Scientist: The target is a STAS domain-containing protein from Streptomyces: MTKSAEFAEDGIPQGFVASGAHTYKSRGVATVTRDLSAPPDTWLLVVRGEFDRDTLPCLRAALDDAYAADAERIALDLSGVTFGDSSFLNELLEAHGHPGQLVLVGPFTGQIRRLFELTGTDQVLALAADRADAGLARHPG

The starting antibody Fv, numbered sequentially along each chain, is: VH: EVQLVQSGGDLVQPGGSLRLSCAVSGFTVDRFLMTWVRQAPGRGLEWVSLILFESVINYADSVKGRFTISRDNSKNTLYLQMNSLRVEDTAVYYCARLKTGLSREPDDDYWGQGTLVTVSS VL: DIQMTQSPSALSASVGDRVTITCQASQDVSKYVNWYQQKPGKAPKLLIYDASNLDTGVPSRFSGGGSGTDFTFTISSLQPEDIATYYCHQGYRSPLTFGQGTKVELK

Predicted complex (target, then binder):
């Protein structure tokens, strides 16, 4: 589980929060939501907002839950991510090193695509252009 | 105050080895994309390598397989291990944090003062 | 690899002259072109980042523009302290290549 911290007005502690059914929130604009429409062998995690050291705990918590469930495949839908720094990239690389499959699902913003191309990590990470390319049906929430 | 203090430059023979160091103060080296850039005498700038974390490492084709970039986070120091040195590796070597926009702030450009490596018989 | 072709390789100009240097990328690099100034014996100094933004403390006589593959760097009124070699640099995709440089001299 995530670290405890002093809560802000929205109930989300500085640096991390986990709450709600299938939703993980960090302070600011960062959220991760598990989309239950995915096939049973796949954890589809819809990632939204801006990610840095302070907002990463929601993503880490969601990934940890997928690992604890022995997910065969984790699909991270990054189409709602507007900013990711080097800490975000490191989290993706750590997830890539876990047993099972990881796929990152676009469309990617220009900032996120550059993060991968500048670092060459697009040669390491499995990228799909969209959910259809990843073999996933699009469904509301 | 940010400082990148370089050391380790020397005169070496072809086939030799040398390790360059870049001691950083004013920011933590493990949070930023760090680079080596070199400049042969009378020539332009040539990017050599980058490191982000322990696992994101790229090299220019001209040095791949011979040079190894690394860092020691406990000493906040960047390294370039240069093996199988050739005459064309003769250059001033700079360590640098290039402004990339991968950090929200501050994302400033910083360079060491450079250190000369001469590869000659 | 993305090639950065810089032009001219050298120029001479008088104090007060407008100086323009161009840089062409072999592939689309979006806005991610930076301009560096280098004086003999010193490390490069960033002047312009992401095509058009002045780095902190850089005099307003320096400017840049362009996107995609075609980029310009301008000194609106050359000063004696601007004598240096200037490099464009793409920060879009590894390897992070530099242009060949432009040596700016006084007439």
């Amino acid at each position: 589980m995530t670290k405890s911290a002093e809560f802000a007005e929205d109930g989300i502690p500085q640096g991390f929060v986990a709450s709600g059914a299938h939703t993980y929130k960090s302070r600011g604009v960062a959220t991760v939501t598990r989309d239950l429409s995915a096939p049973p062998d796949t954890w589809l995690l819809v990632v939204r907002g801006e990610f840095d050291r302070d907002t990463l705990p929601c993503l880490r918590a969601a990934l940890d839950d997928a690992y604890a469930a022995d997910a065969e495949r984790i699909a991270l839908d990054l189409s709602g991510v507007t900013f990711g720094d080097s800490s975000f990239l490191n989290e993706l690389l750590e997830a890539h090193g876990h047993p099972g499959q990881l796929v990152l699902v676009g469309p990617f913003t220009g900032q996120i695509r550059r993060l991968f191309e500048l670092t060459g990590t697009d040669q390491v990470l499995a990228l799909a252009a969209d959910r259809a390319d990843a073999g996933l049906a699009r469904h509301p929430g | 105050e940010v400082q990148l203090v370089q050391s380790g430059g020397d005169l070496v023979q072809p086939g030799g080895s040398l390790r360059l160091s870049c001691a950083v103060s004013g920011f933590t080296v493990d949070r930023f994309l760090m680079t080596w850039v070199r400049q042969a005498p009378g020539r332009g700038l040539e990017w050599v390598s980058l490191i982000l974390f322990e696992s994101v490492i790229n090299y220019a084709d001209s040095v791949k397989g011979r040079f190894t970039i690394s860092r020691d986070n406990s000493k906040n120091t960047l390294y370039l291990q240069m093996n199988s040195l050739r005459v064309e590796d003769t250059a001033v070597y700079y360590c640098a944090r290039l402004k990339t926009g991968l950090s929200r702030e501050p994302d400033d450009d910083y360079w060491g003062q450079g250190t000369l490596v001469t590869v000659s018989s | 690899d993305i090639q950065m072709t810089q032009s001219p390789s050298a120029l001479s100009a008088s104090v007060g002259d407008r100086v323009t240097i161009t840089c062409q990328a072999s592939q689309d690099v979006s806005k991610y072109v930076n301009w560096y100034q280098q004086k003999p014996g010193k490390a490069p100094k960033l002047l312009i980042y992401d095509a058009s933004n002045l780095d902190t403390g850089v005099p307003s006589r320096f400017s840049g523009g362009g996107s995609g593959t075609d980029f310009t760097f301008t000194i609106s009124s050359l000063q004696p302290e601007d004598i240096a070699t200037y490099y464009c640099h793409q920060g879009y995709r590894s390897p992070l290549t530099f242009g060949q440089g432009t040596k700016v001299e006084l007439k």

Colleague: All structures and outcomes here come from computer prediction, so real binding may differ.

Scientist: What do light S52D and G91I do in the first round?

Colleague: Predicted binding is stronger, making this the reference. Light 52 in CDR-L2 has no lasting contact either way, and light 91 in CDR-L3 keeps its backbone hydrogen bond to target R114. The pose shifts, bringing heavy F53 against target F83 and D85, but neither replacement can take sole credit.

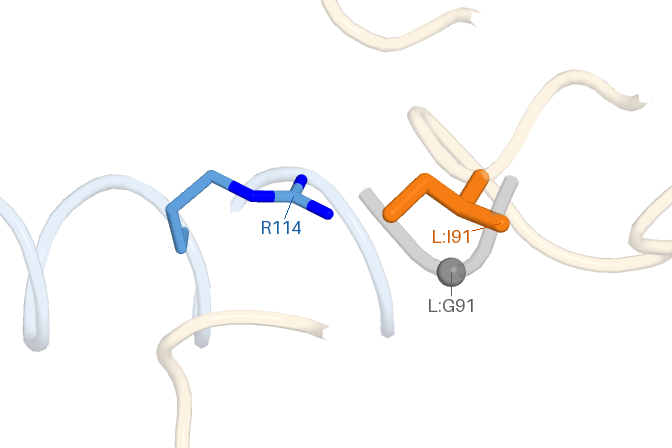
Light G91I beside target R114, with the old residue gray, the new orange and the target blue. Each close-up shows one of several predicted models, with close polar atoms joined by dashes; a bond that most other predictions lack is treated as absent in the text.

Scientist: And heavy V56N with N58H, in CDR-H2?

Colleague: Predicted binding strengthens, and both enter the reference. Heavy 56 goes from resting on target S86 to grazing S86, L89 and T119. Heavy 58, previously without a steady partner, lays its new ring against T119, which may explain the gain.

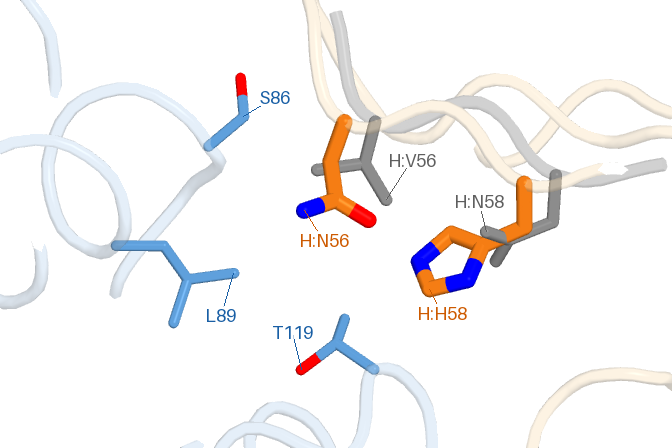
Heavy V56N and N58H with target S86, L89 and T119.

Scientist: What about heavy N56D, L102Q and R104Y with light R93Q?

Colleague: Predicted binding is much weaker, so the reference stands. Heavy R104 gives up salt bridges to target E50 and D52, and light R93 its bridge to target D122. The new side chains form hydrogen bonds, but these probably cannot replace charge pairing with acidic partners.

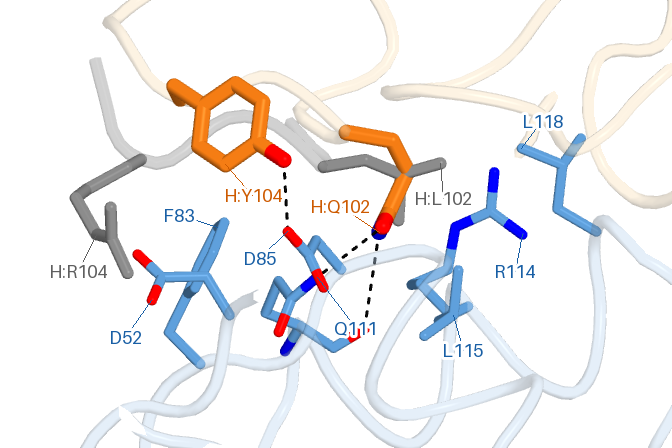
Heavy L102Q and R104Y with target D52, F83, D85, Q111 and L115.

Scientist: Suppose we take heavy F53L and S55R?

Colleague: The pair makes predicted binding far weaker and is dropped. Heavy 53 moves from target F83 and D85 to S86 and N90. The arginine reaches target E94, but the serine's hydrogen bonds to S86 and N90 vanish, as does heavy E54's salt bridge to target R53. Those losses may outweigh the new charge pair.

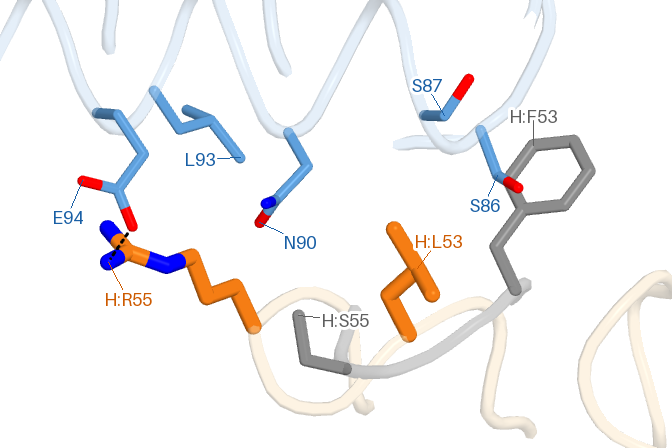
Heavy F53L and S55R with target S86, N90, L93 and E94, the old binder overlaid on the new pose.

Scientist: How do heavy N56V and T100S fare?

Colleague: They weaken predicted binding, and neither is kept. The valine rests on target T119 and the serine gains a backbone hydrogen bond to target R114. However, heavy F53 leaves target F83 and D85, and heavy L33 leaves target L118, which may be the cost.

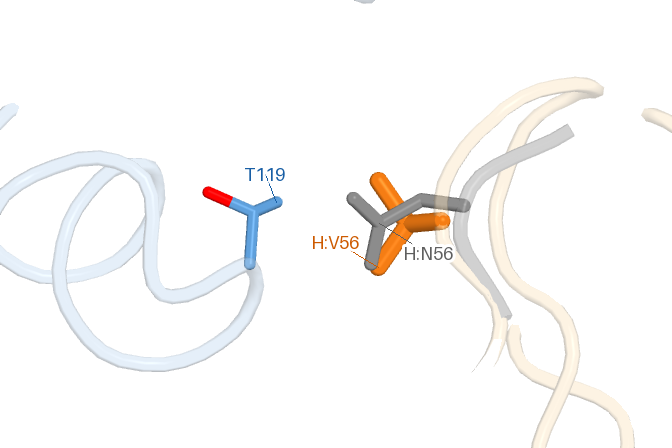
Heavy N56V with target T119, the old binder overlaid on the new pose.

Scientist: And heavy F53L, S55R, N56V and S103T together?

Colleague: Predicted binding is stronger, and this becomes the reference. Heavy L53 lies against target S86, L89 and N90, while heavy R55 lies along target L93 and E94, hydrogen bonding to the L93 backbone. Heavy V56 meets target T119, and heavy 103 still only brushes target F83. Three of these replacements appeared in losing rounds, so their value seems to depend on their neighbors.

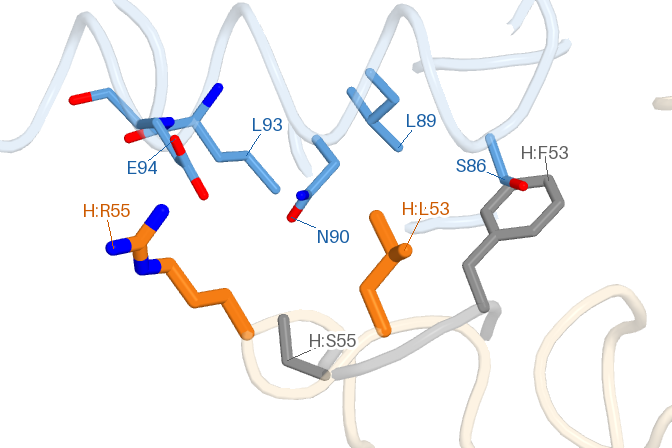
Heavy F53L and S55R with target S86, L89, N90, L93 and E94, the old binder overlaid on the new pose.

Scientist: What happens with heavy R55T and light Y92R?

Colleague: Weaker binding is predicted, so the reference holds. The short threonine scarcely reaches target L93, losing the arginine's hold on that helix. Light 92 trades packing and a hydrogen bond with target E117 for a salt bridge, apparently without compensating.

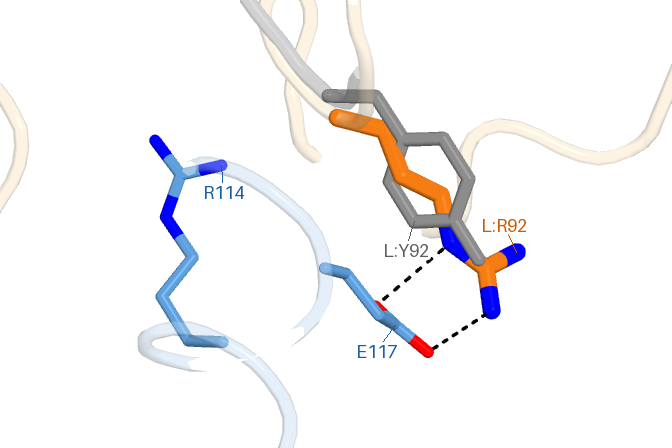
Light Y92R with target R114 and E117.

Scientist: Take heavy L33V and R104L with light R93E and S94Y.

Colleague: Predicted binding is far weaker, and all are discarded. No reliable pose emerges, so the new contacts are unknown. Removing the arginines that paired with target E50 and D122 is a plausible cause.

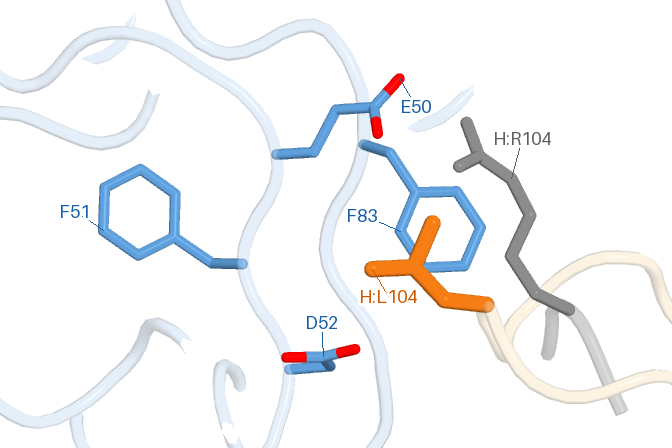
Heavy R104L with target E50, D52 and F83.

Scientist: What of heavy T100Y, L102F and T103W with light S94F?

Colleague: These leave predicted binding much weaker and are set aside. All four rings find contacts, but heavy 102 loses target L115, heavy L33 loses target L118, and hydrogen bonds from heavy H58 and light Y92 disappear. The added bulk may disturb the fit around L118.

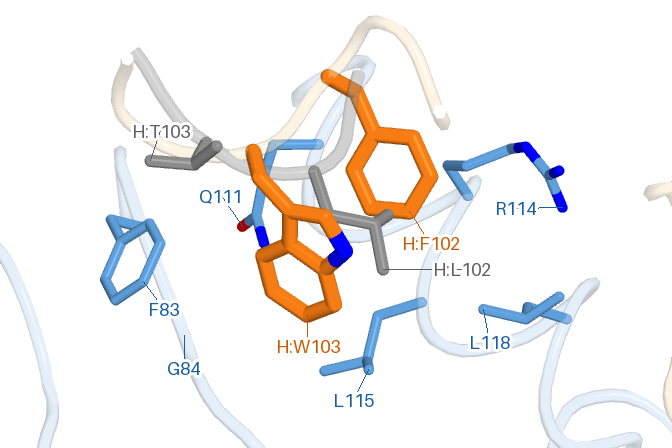
Heavy L102F and T103W with target F83, Q111, R114, L115 and L118, the old binder overlaid on the new pose.

Scientist: And heavy L53T with R104Q?

Colleague: Predicted binding weakens, leaving the reference unchanged. The threonine hydrogen bonds to target N90 but loses the nonpolar contact with L89. The glutamine still touches target F83 but cannot form a salt bridge with E50. Either loss could matter.

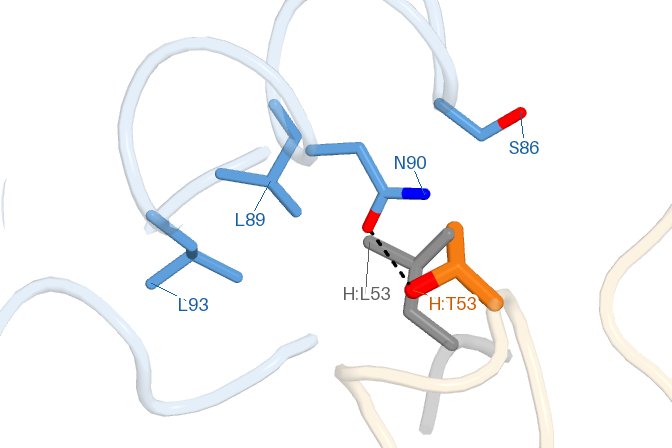
Heavy L53T with target S86, L89 and N90.

Scientist: How about heavy H58L and light Y32D?

Colleague: Binding is predicted to be weaker, so neither stays. The aspartate in CDR-L1, where tyrosine lay against target R114, gains salt bridges to R113 and R114. But leucine cannot make the histidine's hydrogen bond to the target T119 backbone, and contacts with target L89, E94 and L118 are lost elsewhere, perhaps outweighing that gain.

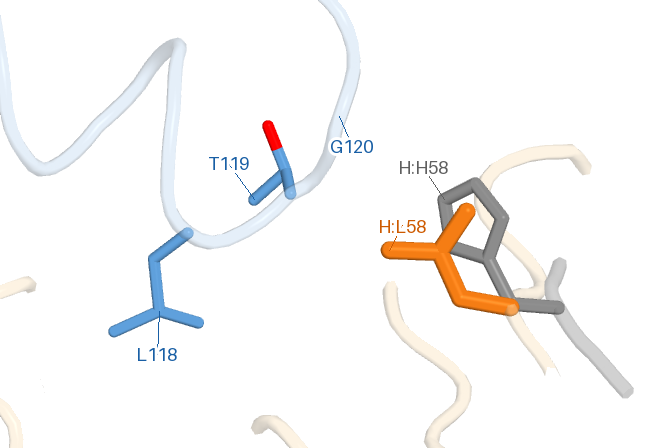
Heavy H58L with target L118, T119 and G120.

Scientist: What follows from light Y32S and R93P?

Colleague: Much weaker predicted binding, and the reference remains. The serine only skims target R114, and the proline forfeits the salt bridge to target D122. Light I91 and Y92 also lose backbone hydrogen bonds to target R114 and L118, suggesting that proline distorts CDR-L3.

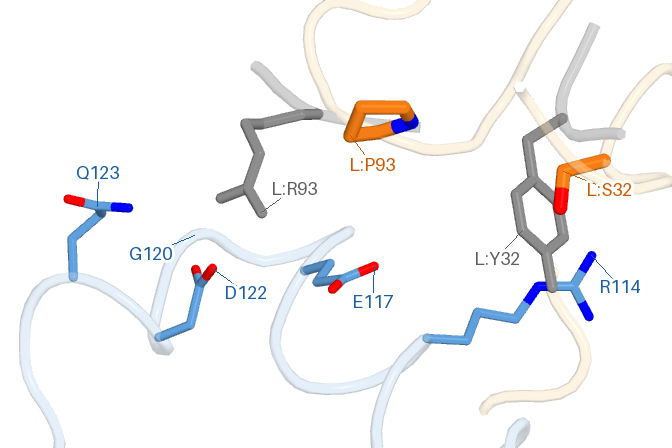
Light R93P and Y32S with target R114, E117 and D122.

Scientist: And heavy V56G with L102F?

Colleague: Predicted binding falls sharply, and the pair is rejected. Glycine swaps packing on target T119 for a backbone hydrogen bond, while phenylalanine touches target R114, L115 and L118 as leucine did. The pose shifts, but the contacts do not show which replacement is responsible.

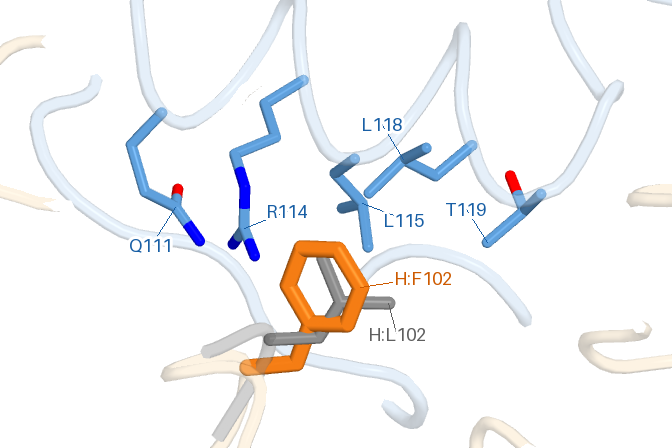
Heavy L102F with target R114, L115 and L118.

Scientist: What about heavy L53Q and R55I with light Y32S and I91Y?

Colleague: Far weaker binding is predicted, and none carries forward. Heavy 53 retains only target S86, and heavy 55 retreats from target L93 and E94 to N90, probably loosening the grip on that helix. Light Y91 leans on target R114, but light 32 nearly lets go of it.

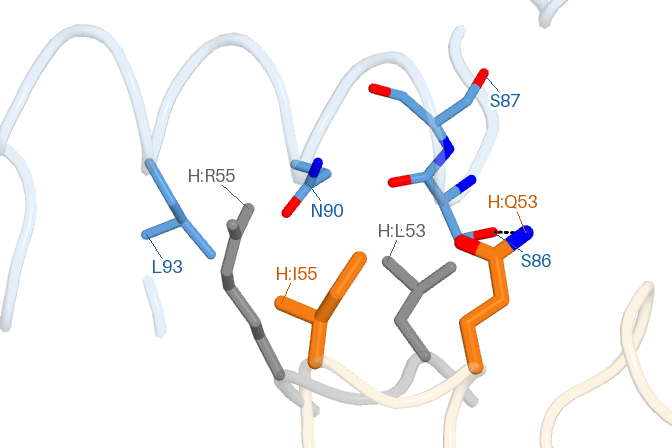
Heavy L53Q and R55I with target S86, N90 and L93, the old binder overlaid on the new pose.

Scientist: And heavy L102F with light R93D?

Colleague: Predicted binding is much weaker, so the reference stays. Heavy 102 keeps the same partners. Light 93 loses its salt bridge to target D122 and most of its contact with E117, and those acids may repel the aspartate.

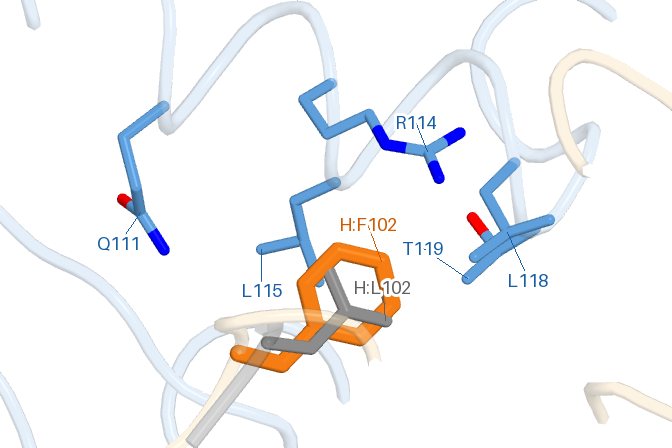
Heavy L102F with target R114, L115 and L118.

Scientist: Which design is best overall?

Colleague: The reference from round six, with predicted binding far stronger than the start: VH: EVQLVQSGGDLVQPGGSLRLSCAVSGFTVDRFLMTWVRQAPGRGLEWVSLILLERVIHYADSVKGRFTISRDNSKNTLYLQMNSLRVEDTAVYYCARLKTGLTREPDDDYWGQGTLVTVSS VL: DIQMTQSPSALSASVGDRVTITCQASQDVSKYVNWYQQKPGKAPKLLIYDADNLDTGVPSRFSGGGSGTDFTFTISSLQPEDIATYYCHQIYRSPLTFGQGTKVELK

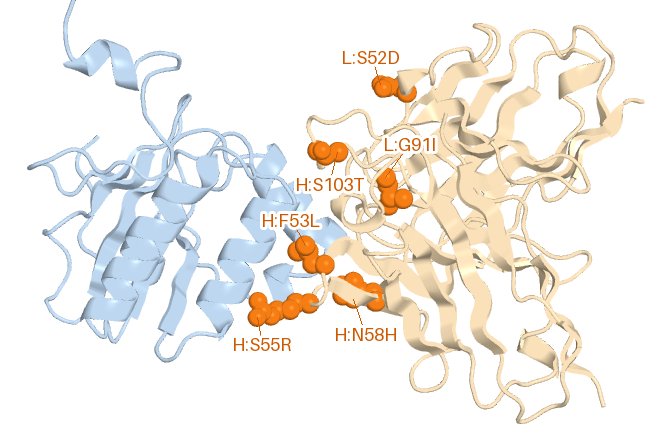
The final complex, target pale blue and binder pale orange, with side chains that differ from the start as orange spheres.

Scientist: So what does this target want from a binder?

Colleague: The predictions favor moderately sized side chains around target L115, L118 and T119: heavy L33, V56, T100 and L102 and light L96, with heavy H58 hydrogen bonding to the T119 backbone. Target R114 and E117 suit tyrosines at light 32 and 92, supported by backbone hydrogen bonds from CDR-L3. Acidic target E50 and D122 suit arginines at heavy 104 and light 93. Along the target helix from S86 to E94, heavy L53 and the long R55 are favored, though only alongside heavy V56 and T103.

The predictions discourage replacing the arginines at heavy 104 or light 93, putting phenylalanine at heavy 102, shrinking light Y32, or making heavy 53 polar. Each came with other replacements, so these are patterns rather than isolated effects.